# Fitting a helical minibinder to TraW

A protein surface that mixes hydrocarbon with charge poses a chemical problem: a binder must cover the nonpolar groups without cutting the polar ones off from water or hydrogen-bond partners. Here that surface belonged to TraW, a type-F conjugative transfer system protein from Pseudomonadota, and the binder had 77 residues.

Target sequence: MAKLINYFSLSLLLVPTLLAKDLGCHGELFSIKEESLLEVIKRRLLNMQESGTLETYQKQLAEHAKKKALTPKPLHHIHHTQLPRSFYYDPTITLSEDLKDHEGRLFGRQGDKANPLEIIPLTKELLFIDGEDEPQVTWALSRTFPSKIILIKGQSLKLEERHHRPFYFDQLGLLTGRLGIKQVPARVFQEGTRLKIEELNINQLRSSHNE

Starting binder sequence: SSRLERLKLQSLFLVYIVKEFYSMFEGEGLQYINEFEEAVSEADTEEEIEEVIRDGIRYYSDTGKGTAANYLKALLQ

Every structure and outcome below was computed, and none was measured at the bench. All mutations were in the binder, and each mutant was compared with the current lead, the best design up to that point.

## Phe25 to Asp

Phe25, in helix 1, lay against TraW's Leu122 and Leu126, and its backbone hydrogen-bonded to Lys148. The Asp mutant underperformed in silico and was set aside. It could not be placed reliably on the target, plausibly because a short carboxylate is a poor partner for leucines.

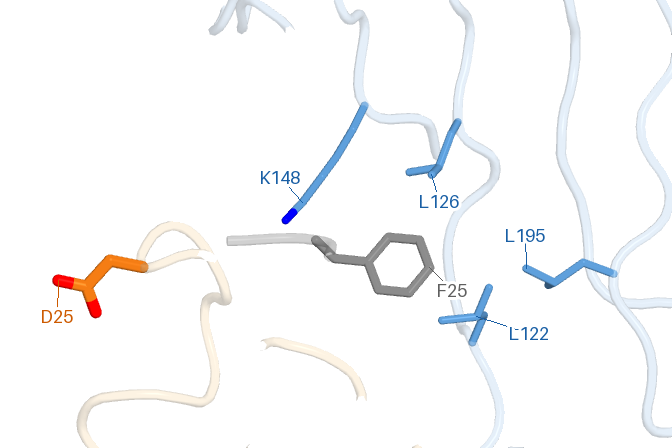
Phe25 to Asp, overlaid on the earlier pose, with the old side chain gray, the new one orange, and target Leu122, Leu126, Lys148 and Leu195 blue. Only one of the repeated predictions is pictured each time, with dashes for its possible hydrogen bonds; some don't hold up in repeat predictions, and the text doesn't count them.

## Glu28 to Ala and Lys65 to Leu

Glu28, in helix 2, grazed target Lys124, while the loop residue Lys65 rested on target Ile120 and Thr123. Predicted affinity held steady, so the current lead stayed. Ala28 had no lasting contact, Leu65 met target Ile120 and Pro121, and binder Leu12 left target Asp101. Leucine may have stood in for lysine's hydrocarbon stem.

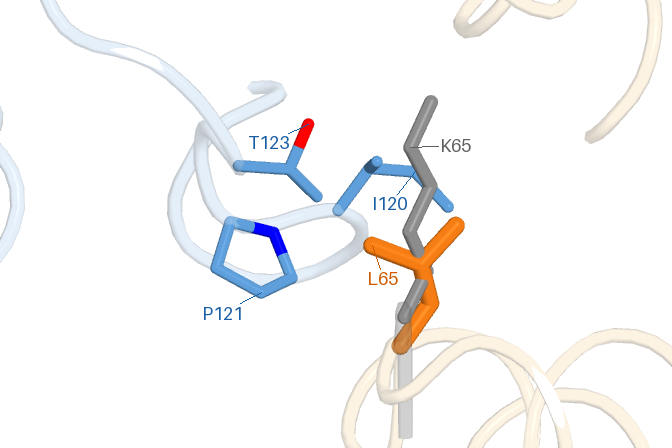
Lys65 to Leu beside target Ile120, Pro121 and Thr123.

## Ser41 to Tyr

Ser41, in helix 2, only just reached target His102. With Tyr, predicted affinity rose sharply, and the mutant became the current lead. The ring lay against target Asp101 and His102, and binder Lys65 gained contact with target Pro121. Longer reach may have helped at this stage, although the comparison could not separate gaining tyrosine from losing serine.

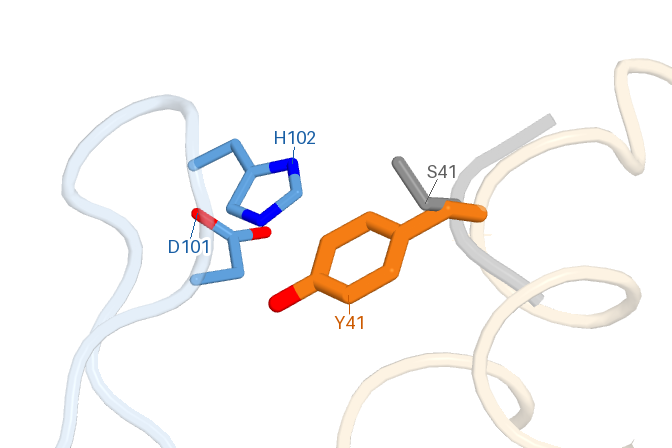
Ser41 to Tyr beside target Asp101 and His102.

## Phe25 to Glu

Glutamate replaced the ring that covered target Leu122 and Leu126. This mutation was predicted to be severely damaging and was dropped. Position 25 kept only its backbone hydrogen bond to target Lys148, and contacts shifted elsewhere along helix 1. As with aspartate, the likely cost was exchanging nonpolar packing for a charge that prefers water.

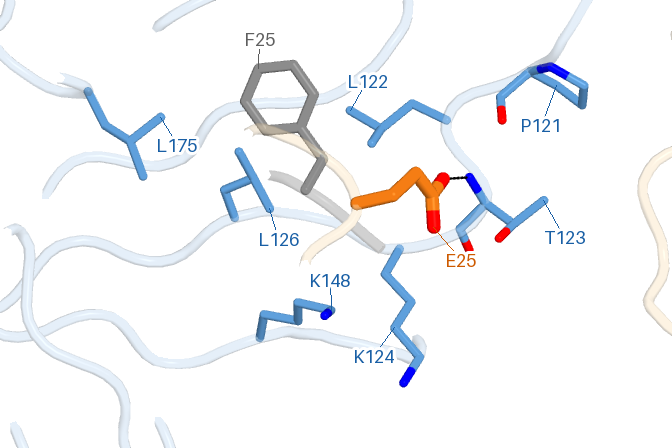
Phe25 to Glu among target Leu122, Leu126, Lys148 and Leu175.

## Phe13 to Ile and Glu20 to Ile

In helix 1, Phe13 touched TraW's Phe107 and Ala114, and Glu20 touched its Ile93. The double mutant came out far behind in the prediction and was discarded. No dependable binding geometry emerged. Isoleucine may have lacked the ring's reach, but the loss could not be assigned to either mutation alone.

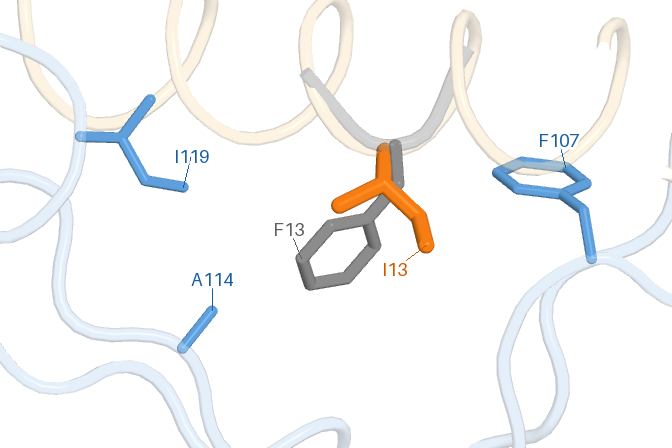
Phe13 to Ile near target Phe107, Ala114 and Ile119.

## Ala68 to Thr

Ala68, in helix 4, shared a backbone-to-backbone hydrogen bond with target Ile119. Threonine was computed to be favorable and was carried forward. It preserved that bond and added another to the Ile119 backbone, although binder Met24 lost target Leu175. The hydroxyl probably helped by satisfying an accessible main-chain group with little extra bulk.

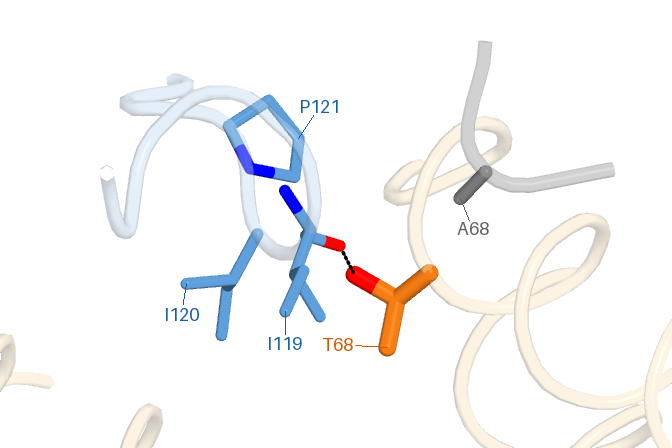
Ala68 to Thr beside target Ile119, Ile120 and Pro121.

## Glu26 to Trp

The loop residue Glu26 hydrogen-bonded through its backbone to target Lys148. Tryptophan came out level in the prediction and was not adopted. It retained the bond and reached target Phe169, while the binder shifted: Met24 gained target Pro91 and Arg178, and Phe25 lost its bond to target Lys148. These gains and losses may have cancelled.

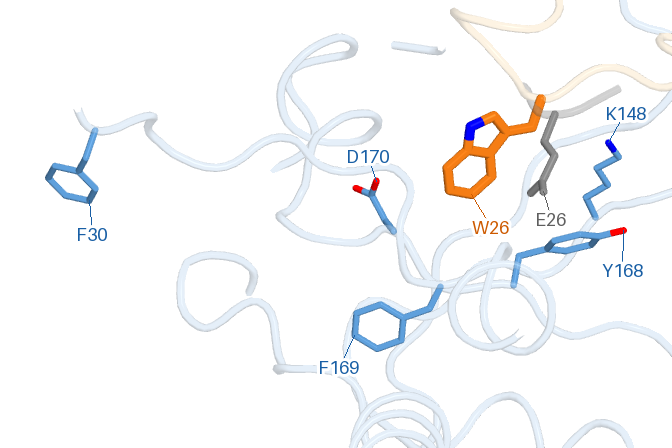
Glu26 to Trp near target Lys148, Tyr168 and Phe169.

## Lys19 to Trp and Lys65 to Tyr

Lys19, in helix 1, had no persistent partner, whereas Lys65 lay across target Ile120, Pro121 and Thr123. Predicted affinity fell steeply, and both lysines were retained. Trp19 likewise found no steady partner and Tyr65 touched the same residues as before, so the contacts did not explain the result.

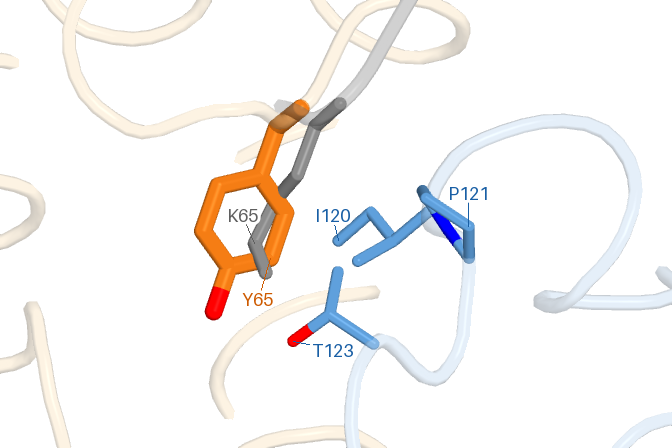
Lys65 to Tyr beside target Ile120, Pro121 and Thr123.

## Leu9 to Arg

Leu9, in helix 1, contacted target Asp101, Arg105 and Phe107. Arginine was predicted to be tolerated but did not displace the current lead. It kept only Phe107, and binder Glu5 lost its packing against target Arg105. Possibly in compensation, binder Leu14 gained target Ile119, and binder Ile17 gained target Ala114.

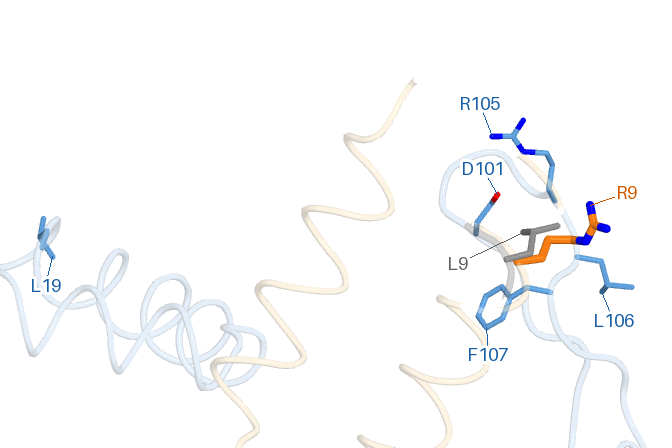
Leu9 to Arg near target Asp101, Arg105 and Phe107.

## Phe13 to Gln and Ile17 to Asn

One helical turn apart, Phe13 sat against target Ala114 and Ile119, and Ile17 against target Pro116 and Ile119. The pair of amides was computed to be strongly unfavorable and was rejected. The mutant had no convincing placement on TraW. Amides are costly to bury without hydrogen-bond partners, so together they probably undermined the helix's nonpolar face.

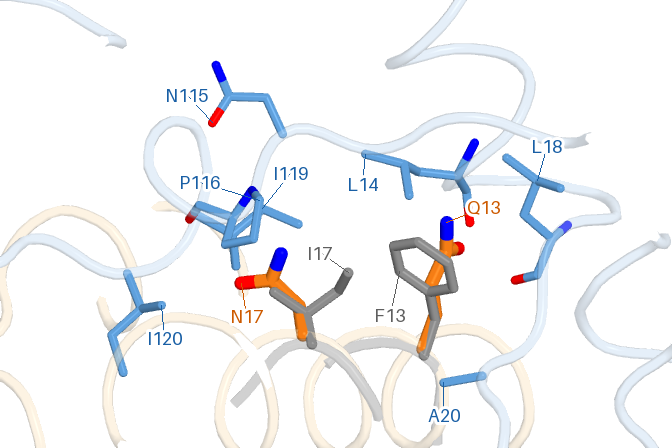
Phe13 to Gln and Ile17 to Asn, overlaid on the earlier pose, near target Asn115, Pro116, Ile119 and Ile120.

## Tyr22 to Glu and Ser23 to Lys

In helix 1, Tyr22 leaned on target Ile120, and Ser23 made no regular contact. The mutant greatly outperformed the current lead in silico and replaced it. Glu22 merely brushed Ile120 and Lys23 stayed unengaged, but binder Leu14, Ile17 and Phe21 gained target Ile119, Ala114 and Pro121, respectively. Glutamate and lysine both suit helices, so the pair may have seated this one better; their separate effects were unknown.

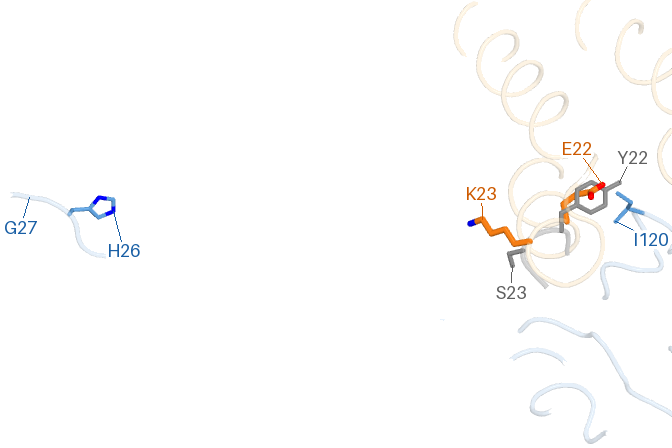
Tyr22 to Glu and Ser23 to Lys, with target His26, Gly27 and Ile120.

## Gly27 to Pro

Gly27, at the start of helix 2, had no consistent target contact. Proline was predicted to be advantageous and joined the current lead. It lightly touched target Lys148, and binder Glu28 switched its salt bridge from target Lys124 to Lys148. Binder Glu26 lost its bond to that lysine, while Glu22 settled against target Ile120. Proline restricts the backbone and fits a helix's first turn, so it may have organized its neighbors.

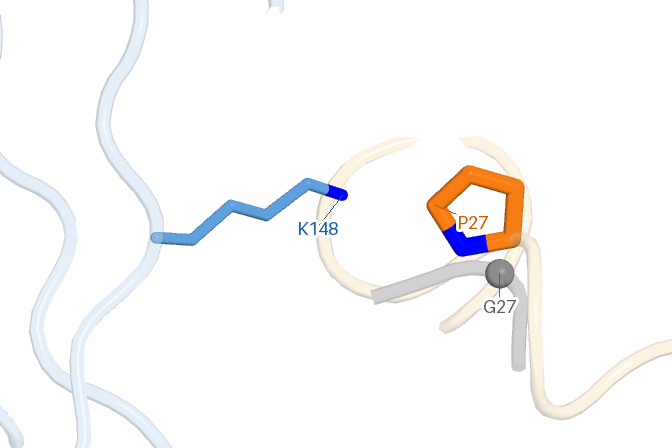
Gly27 to Pro near target Lys148.

## Tyr41 to Glu

Tyr41 lay against target Asp101 and His102. Glutamate left predicted affinity about unchanged, and tyrosine stayed. Glu41 made no sustained contact, suggesting that the ring's packing was dispensable in this background and might not fully explain the earlier gain over serine.

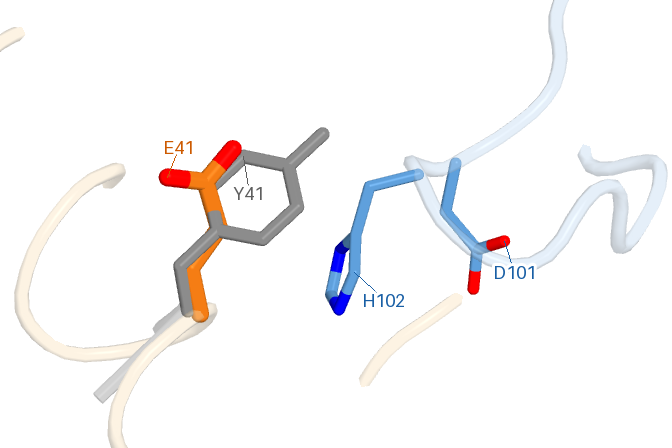
Tyr41 to Glu with target Asp101 and His102.

## Gly64 to Thr

The loop residue Gly64 skimmed target Pro121 and Thr123. Threonine was computed to be neutral and was not kept. It made the same marginal contacts, as might be expected at the rim of an interface.

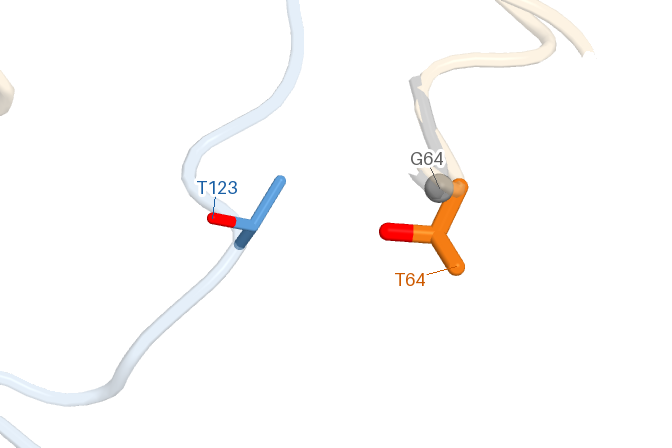
Gly64 to Thr near target Thr123.

## Ile17 to Met

Ile17 nestled among target Ala114, Pro116 and Ile119. The Met mutant roughly matched the current lead in silico and did not replace it. Methionine kept those partners and added target Ile93 and Asn115. Its wider reach may have been offset by the cost of ordering a more flexible chain.

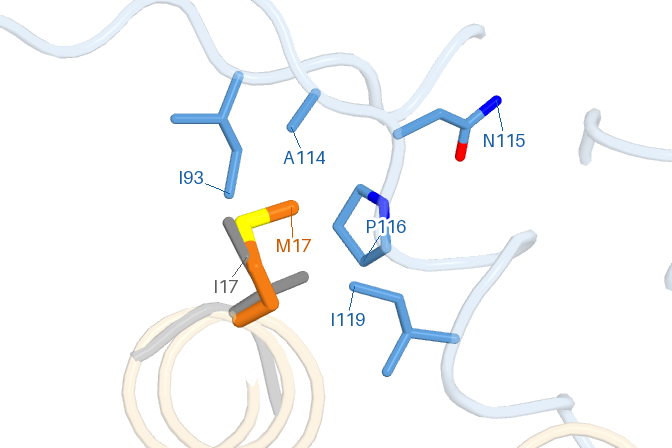
Ile17 to Met among target Ile93, Ala114, Asn115, Pro116 and Ile119.

## The resulting binder

The best design carried Tyr22 to Glu, Ser23 to Lys, Gly27 to Pro, Ser41 to Tyr and Ala68 to Thr. It came out far ahead of the start in the prediction, with a confidently modelled interface.

Final binder sequence: SSRLERLKLQSLFLVYIVKEFEKMFEPEGLQYINEFEEAVYEADTEEEIEEVIRDGIRYYSDTGKGTTANYLKALLQ

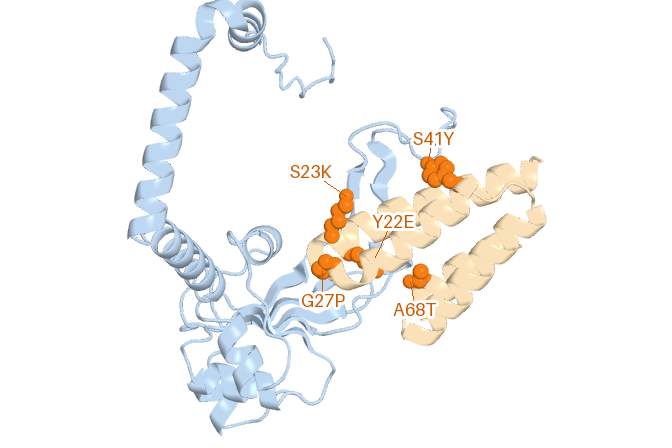
The final complex, with TraW pale blue, the binder pale orange, and side chains differing from the start as orange spheres.

## What TraW asks of a binder

The predictions favored a nonpolar face on helix 1. Binder Phe13, Ile17 and Phe21 covered the target between Ala114 and Leu122, and Phe25 finished against target Leu175, Leu179 and Leu195. Methionine also served at position 17. Around this core, the predictions favored Thr68 bonding to the target's Ile119 backbone, Pro27 opening helix 2, and Glu22 paired with Lys23. Position 41 accepted tyrosine or glutamate, and positions 9, 26 and 64 tolerated the replacements tried.

The computed results argued against acidic residues at position 25, against replacing Phe13 together with Ile17 or Glu20 as done here, and against combining Trp19 with Tyr65. Extra contacts alone did not reliably raise predicted affinity.